# Side-chain changes in a minibinder against a DUF4259 domain-containing protein

Target, a DUF4259 domain-containing protein from Bacillales: MSQLAGVWASNHRLAVGRFVIRRGRVVIGAWGYGIFENDDALDIRDRFRRHSREGLPMEEVTKRCMEDFPDPMNDVSVVLALAALQMEQNKLQPEIKRRALVMIAERKEIGSWVNPDKRIRELEVFKQKLLRF

Starting binder: SLQIVLDVPVNESMPRKTIFIYIIQGLLKELERLEKEAKAKGDEELAKIIKEMHDEYLEKFKALEGAEEKAYQELFEEMAGFILKVKRRLAQ

A model of the two together, with the target as the first chain:
């Protein structure tokens, strides 16, 4: 390996967060372990911001963010993103808070993260934010 | 958004070590494809970097024969991170 290739690879290392298995296909779409370092969380954030600009109540904004997800309250990325966004607006719904805390406690979907320990560390930080709210 | 999509023969019931072994094999094939893409776009410096890293990762993978899941996890993370950097540069 050339010295240049090794330096380039070492200096530009990105954290890889998640893989999803679907019928002989693997999608690696997260680039880190934080709440918004994956496509589902970013899609939720974009929808949340759009509906918030429309002046809708928090409950309606949240409902509309979830409309295109088949089982949104069982999707960890969706619930954690909504909890974070609601906290940013100082309007965290009790149902969302409780569901997020349960999902964190159960380590739901943790096996789909390449390095579960890194994800757990991010989730513990997020859990403390939820508890202090 | 950056994604890596691999056609590998895995399912959720397999041990994670086995899944990672298949994923690493898929990532090696993806590096071969990306080298060709870099050449096609005229980025010969990137193509050389991709080839050299592919050969290094292949040797690391061979050296891991019989290792525990964590070793394969670490190689997977390293390879996927590099591939995402390559994809970002090719998208520019």
């Amino acid at each position: 390996m050339s010295q240049l290739a090794g330096v380039w690879a070492s200096n530009h290392r990105l954290a890889v967060g998640r893989f999803v298995i679907r019928r002989g296909r693997v999608v690696i779409g997260a680039w880190g372990y934080g709440i918004f370092e994956n496509d589902d969380a970013l899609d939720i954030r974009d929808r949340f911001r759009r509906h918030s600009r429309e002046g809708l109540p928090m409950e309606e904004v949240t409902k509309r963010c979830m409309e295109d997800f088949p089982d949104p309250m069982n999707d960890v990325s969706v619930v954690l993103a909504l909890a974070a966004l609601q906290m940013e607006q100082n309007k965290l719904q009790p149902e969302i808070k409780r569901r997020a805390l349960v999902m964190i406690a159960e380590r739901k979907e943790i096996g789909s993260w390449v390095n579960p320990d890194k994800r757990i560390r991010e989730l513990e930080v997020f859990k403390q934010k939820l508890l202090r709210f | 958004s950056l994604q890596i999509v691999l056609d590998v023969p895995v399912n959720e019931s397999m041990p994670r070590k086995t899944i990672f072994i298949y994923i690493i094999q898929g990532l090696l094939k993806e590096l071969e494809r990306l080298e060709k893409e870099a050449k096609a776009k005229g980025d010969e410096e990137l193509a050389k970097i991709i080839k050299e890293m592919h050969d290094e990762y292949l040797e690391k993978f061979k050296a891991l024969e019989g290792a525990e899941e964590k070793a394969y996890q670490e190689l997977f993370e390293e390879m996927a991170g590099f591939i995402l950097k390559v994809k970002r540069r090719l998208a520019q």

All structures and outcomes described here were predicted by computation, and none was measured.

## Helices 1 and 3

In the E77W candidate, changed in binder helix 3, predicted recognition of the target was poorer than in the parent, the starting design. The glutamate had hydrogen-bonded to target Y33 and packed against target V114. With tryptophan the binder could not be placed reliably, perhaps because the large ring did not fit this partly polar site.

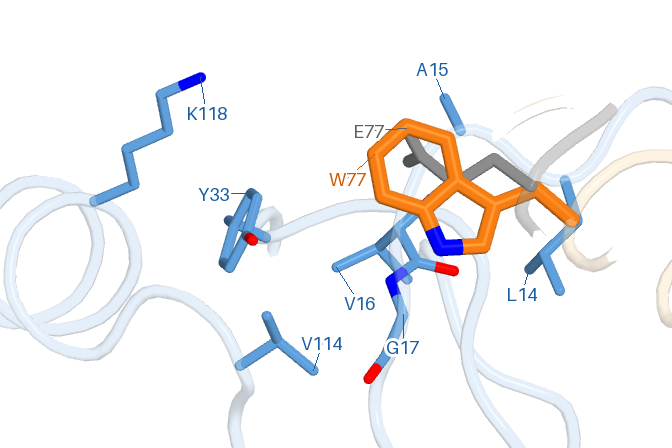
Binder change E77W near target Y33 and V114, with the old side chain in gray, the new one in orange and target residues in blue. The close-ups each come from a single predicted structure, whose polar contacts are dashed; a bond that most other predictions lack is treated as absent in the text.

Predicted affinity fell sharply following R16W in helix 1. The arginine had hydrogen-bonded to the backbone of target G111, W113 and V114, and the candidate had no dependable binding pose. Arginine can donate to several backbone carbonyls at once, which tryptophan probably could not reproduce.

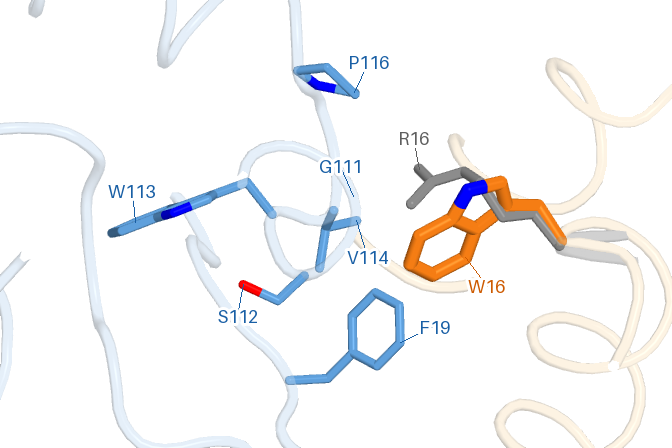
R16W laid onto the parent's pose, beside target G111, W113 and V114.

Introducing L27F into helix 1 left predicted affinity essentially unchanged. The leucine had only grazed target I28, whereas phenylalanine packed against it, and binder I19 gained contact with target F19. This added packing brought no clear benefit, and the change was not retained.

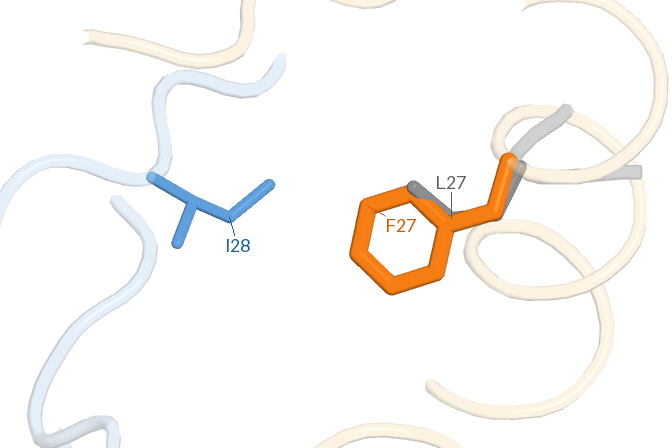
L27F beside target I28.

With I19Y, also in helix 1, the binder was predicted to hold the target less firmly. The isoleucine had packed against target I21, and the tyrosine candidate gave no reliable pose. A longer ring with a polar tip may have been a poor match for this aliphatic contact.

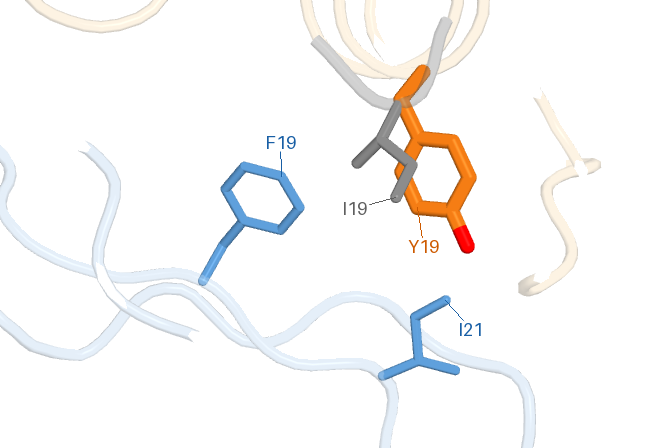
I19Y with target F19 and I21.

For R89Y in helix 3, computed binding was about the same as the parent's. The arginine had brushed target W8, and tyrosine made no consistent target contact. Although binder I49 and K85 picked up packing against target L4 and R13, respectively, the change was set aside.

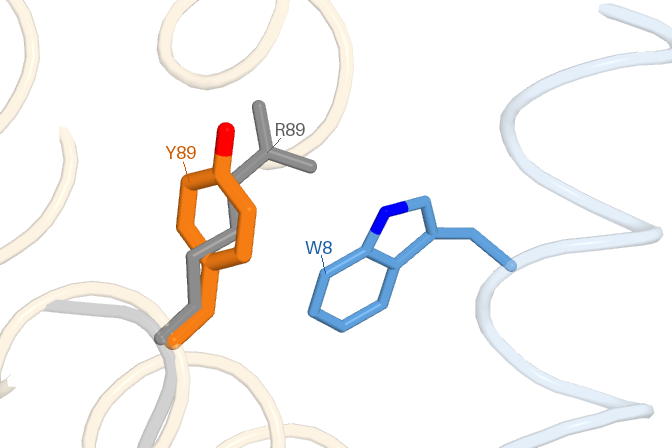
R89Y near target W8.

## The N-terminal loop and the helical face

Predicted affinity was likewise unaltered by L2F in the binder's N-terminal loop. Both side chains lay at the fringe of target I28 and G29, so the larger ring found little to pack against. The parent kept its leucine.

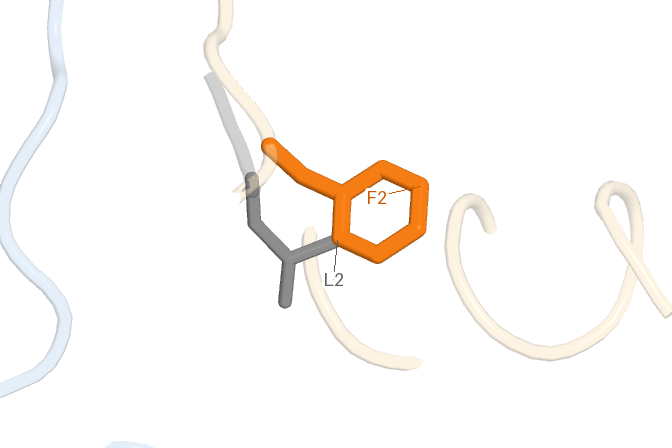
L2F, with no target residue close enough to be drawn.

In the R16Y candidate, modelled recognition was far poorer than in the parent. As with tryptophan, the binder lacked a reliable pose once arginine no longer bonded to the backbone of target G111, W113 and V114. Both results suggested that this site in helix 1 suited a flexible, positively charged donor better than an aromatic ring.

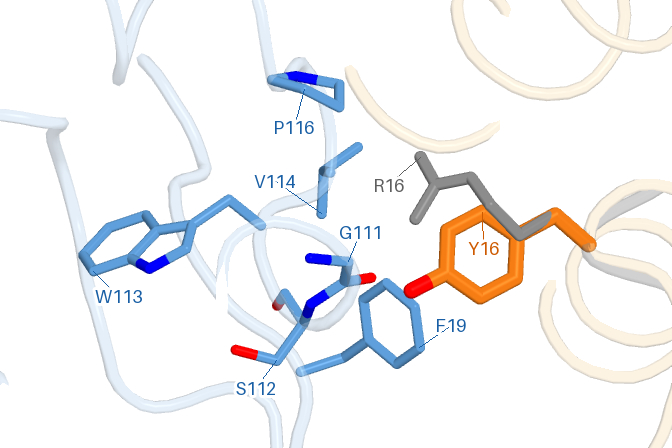
R16Y laid onto the parent's pose, beside target G111, W113 and V114.

Expected affinity decreased following F76D in helix 3. The phenylalanine had packed against target F19, I28 and V114, and no convincing complex emerged with aspartate. Placing a short, charged group among hydrophobic residues probably sacrificed packing while adding the cost of shedding water.

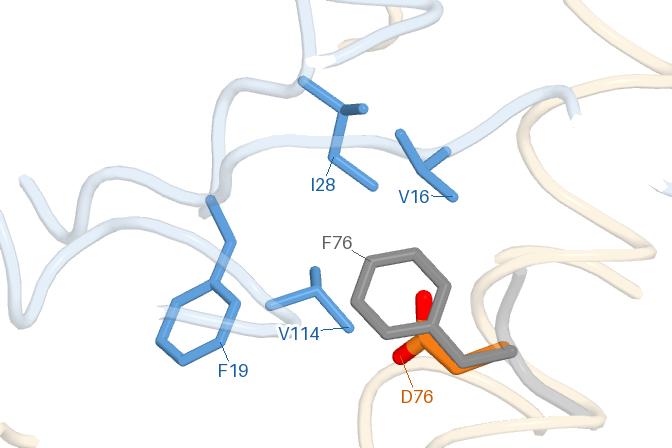
F76D among target V16, F19, I28 and V114.

Introducing L84F into helix 3 increased predicted affinity. Leucine had scarcely reached target L14, V16 and A30, but phenylalanine packed against all three, as well as target I28 and W31. Binder F76 also gained contact with target V16, while binder E56 lost contact with target M1. The ring appeared to fill a hydrophobic hollow that leucine had left partly empty, and this candidate became the parent.

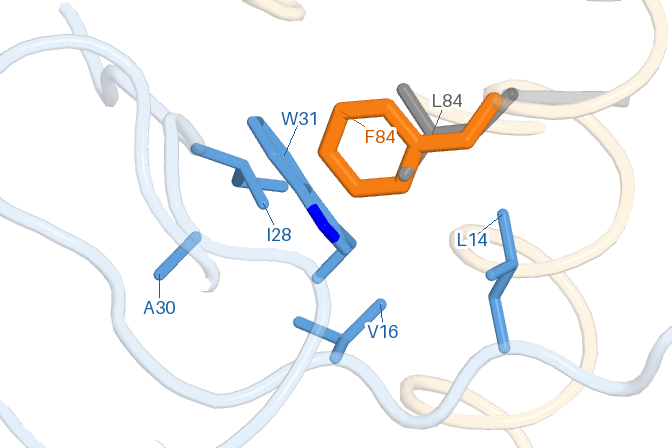
L84F among target L14, V16, I28, A30 and W31.

With L2I in the N-terminal loop, the modelled binder held the target less firmly. In the new parent, L2 packed against target W31 and made a backbone hydrogen bond to target D39. Isoleucine kept the bond but lost the packing, and the salt bridge from binder D7 to target R25 disappeared. Branching nearer the backbone may have kept the side chain from reaching W31.

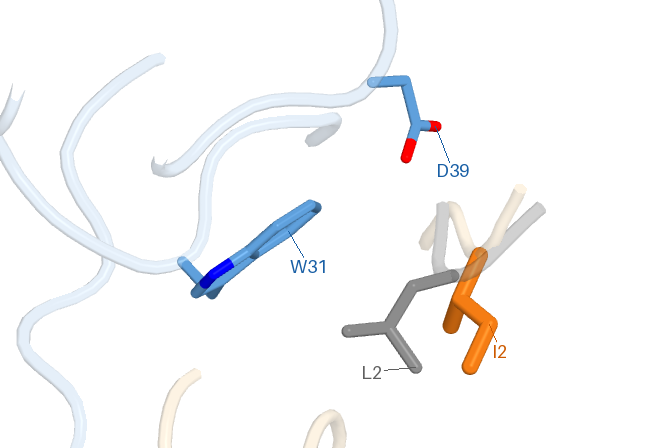
L2I with target W31 and D39.

Weaker binding was computed for F76M in helix 3. Phenylalanine had contacted target V16, F19, I28 and V114, whereas methionine only skimmed V16. Binder I4, E77 and R88 lost packing as well. Together with the aspartate result, this suggested that the site needed a broad, rigid ring, and that hydrophobicity alone was insufficient.

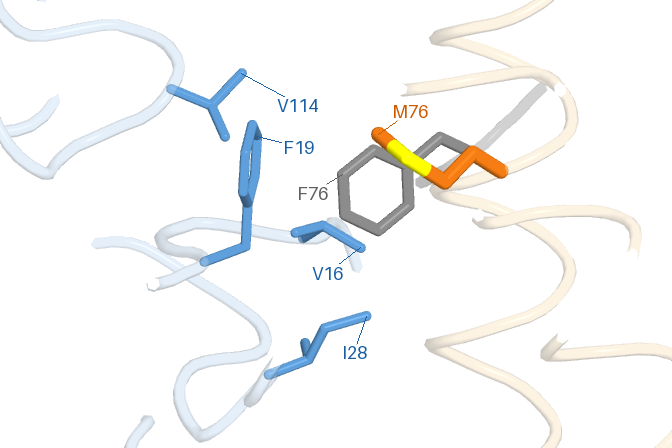
F76M among target V16, F19, I28 and V114.

Predicted affinity was little altered by Q3S in the N-terminal loop. Serine gave up the glutamine's packing against target V27 and D39, but kept the backbone hydrogen bond to D39 and added a side-chain bond to it. The exchange seemed to balance out, and glutamine was kept.

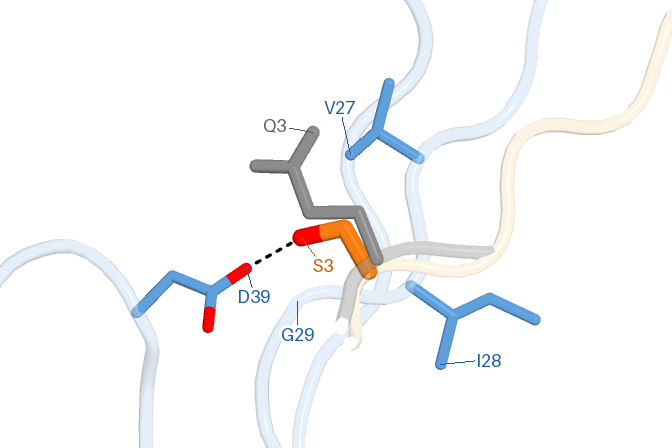
Q3S with target V27 and D39.

In the F20V candidate, changed in helix 1, predicted recognition was poorer than in the parent. Phenylalanine had packed against target F19, which the shorter valine hardly reached. The backbone hydrogen bond between binder V8 and target G24 was also lost, so the aromatic pairing may have helped seat the neighbouring parts of the binder.

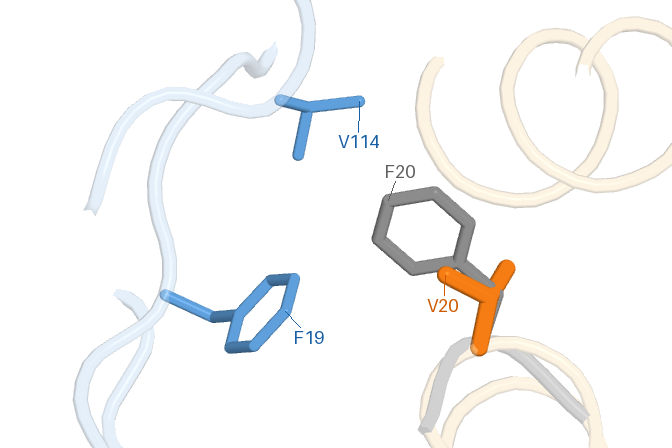
F20V with target F19 and V114.

## Helices 2 and 3 near target W8

Predicted affinity increased following K85G in helix 3. The lysine had hydrogen-bonded to the backbone of target W8, A9 and N11 and packed against target W8 and L14. Glycine made only marginal contacts, and the bond from binder E77 to target Y33 was lost. However, binder G81 formed a backbone-to-backbone hydrogen bond with target L14, and binder E78 and R16 packed against target R13 and P116, respectively. Removing the long side chain may have let the helix settle closer to the target loop. The change was carried forward with L84F.

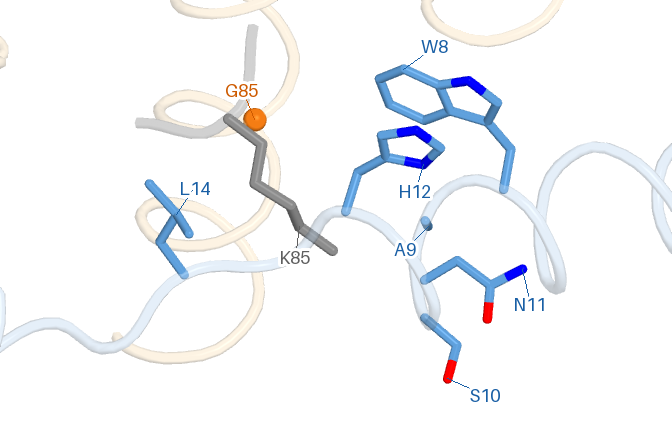
K85G with target W8, A9, N11, H12 and L14.

Introducing E52Q into helix 2 made no clear difference to predicted affinity. Glutamine preserved the hydrogen bond to the backbone of target S2 and the packing against target A5, and it added packing against S2. The negative charge therefore seemed dispensable, though the parent retained it.

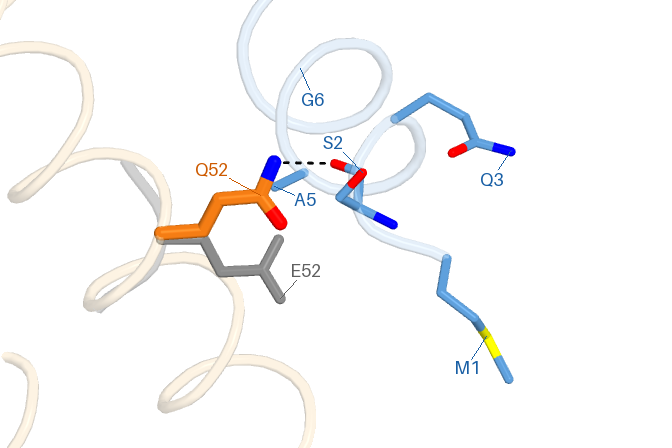
E52Q with target S2 and A5.

## The strand and the surface around target I28

With L6F in the binder's strand, the binder was predicted to hold the target more firmly. Leucine had contributed only a backbone pairing with target V26. Phenylalanine kept that pairing and added side-chain packing against target V26 and I28, probably covering hydrophobic surface beside the paired strands. Binder L2 regained contact with target W31 and D39, while some interactions lapsed, including the bond from binder R16 to target G111. This candidate became the parent.

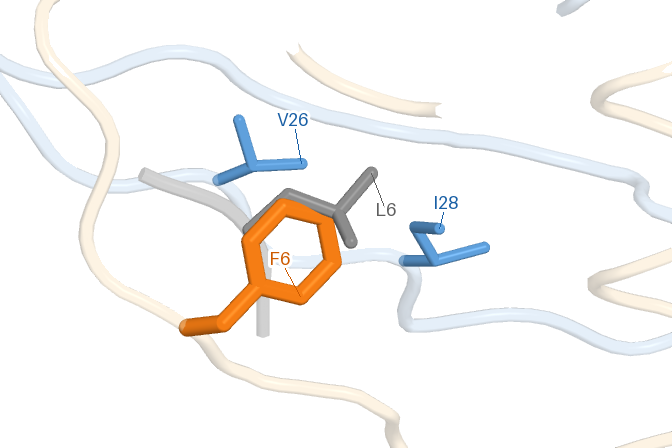
L6F with target V26 and I28.

Weaker binding was again computed for L2I, now made in this parent. Isoleucine formed a backbone pairing with target A30 but lost the leucine's contacts with target W31 and D39, and binder Q3 also parted from D39. Packing of binder S1 against W31 apparently did not compensate. In both backgrounds, isoleucine lost the W31 contact, consistent with a shape mismatch.

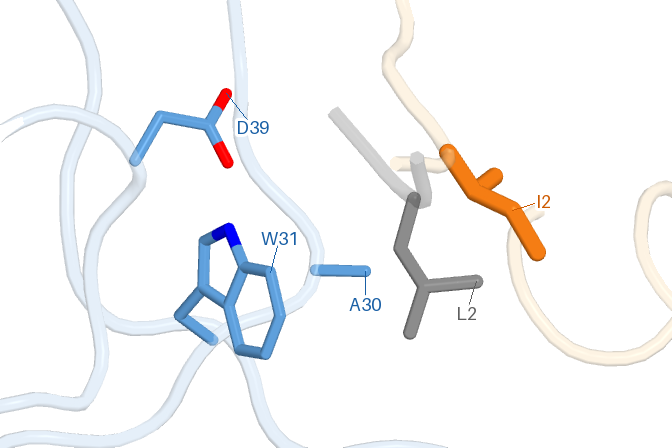
L2I with target A30, W31 and D39.

Predicted affinity was roughly maintained with A80G in helix 3. The alanine had packed against target I28, while glycine just brushed target V16, and binder E77 lost its V16 contact. The methyl group seemed to contribute little, but its removal offered no gain and was not adopted.

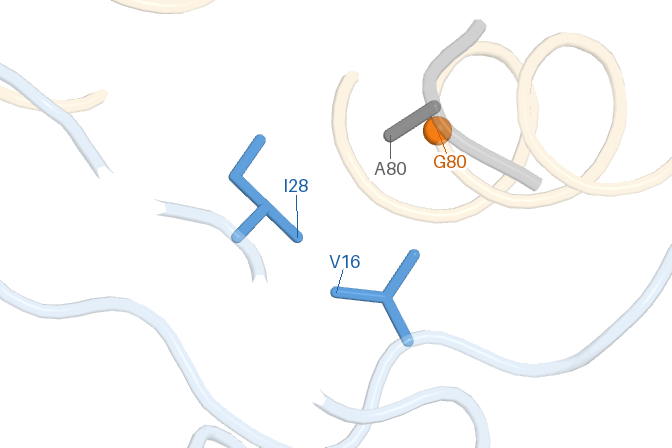
A80G with target V16 and I28.

## The complete interface

The best design combined L6F, L84F and K85G. It had a confidently modelled interface and was predicted to bind far better than the starting design.

Final binder: SLQIVFDVPVNESMPRKTIFIYIIQGLLKELERLEKEAKAKGDEELAKIIKEMHDEYLEKFKALEGAEEKAYQELFEEMAGFIFGVKRRLAQ

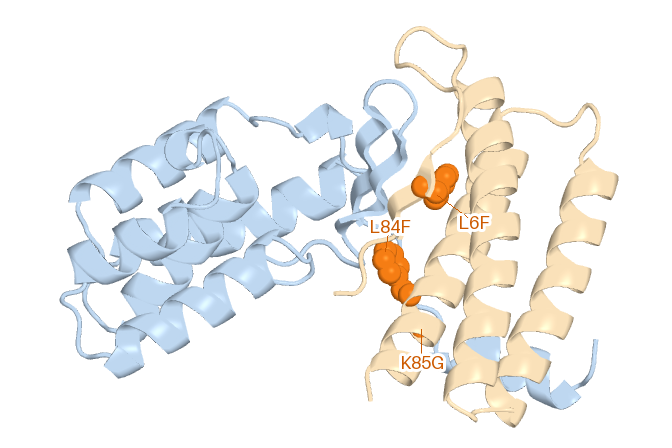
The whole final complex, with the target in pale blue, the binder in pale orange and side chains that differ from the start as orange spheres.

The predictions favored a binder that paired its backbone with the target's strand and covered the adjacent hydrophobic surface with aromatic rings. Binder I4, F6 and V8 paired with target I28, V26 and G24, respectively, and binder D7 formed a salt bridge with target R25. Phenylalanine was the preferred residue at binder positions 6, 20, 76 and 84, which together covered target L14, V16, F19, V26, I28, A30 and W31. Binder I49, M53, F82 and V86 added packing against the target helix carrying A5, W8 and A9, although these positions were not varied.

Elsewhere in the binder, the models favored glycine over lysine at 85, leucine over isoleucine at 2, and arginine over aromatic residues at 16, even though R16 showed no steady contact in the final model. Positions 3, 27, 52, 80 and 89 tolerated the replacements tried. The predictions argued against smaller or charged replacements for the rings at 20 and 76, and against bulky aromatics at 16, 19 and 77. Added bulk was favored where it reached a cluster of hydrophobic target residues, as at 6 and 84.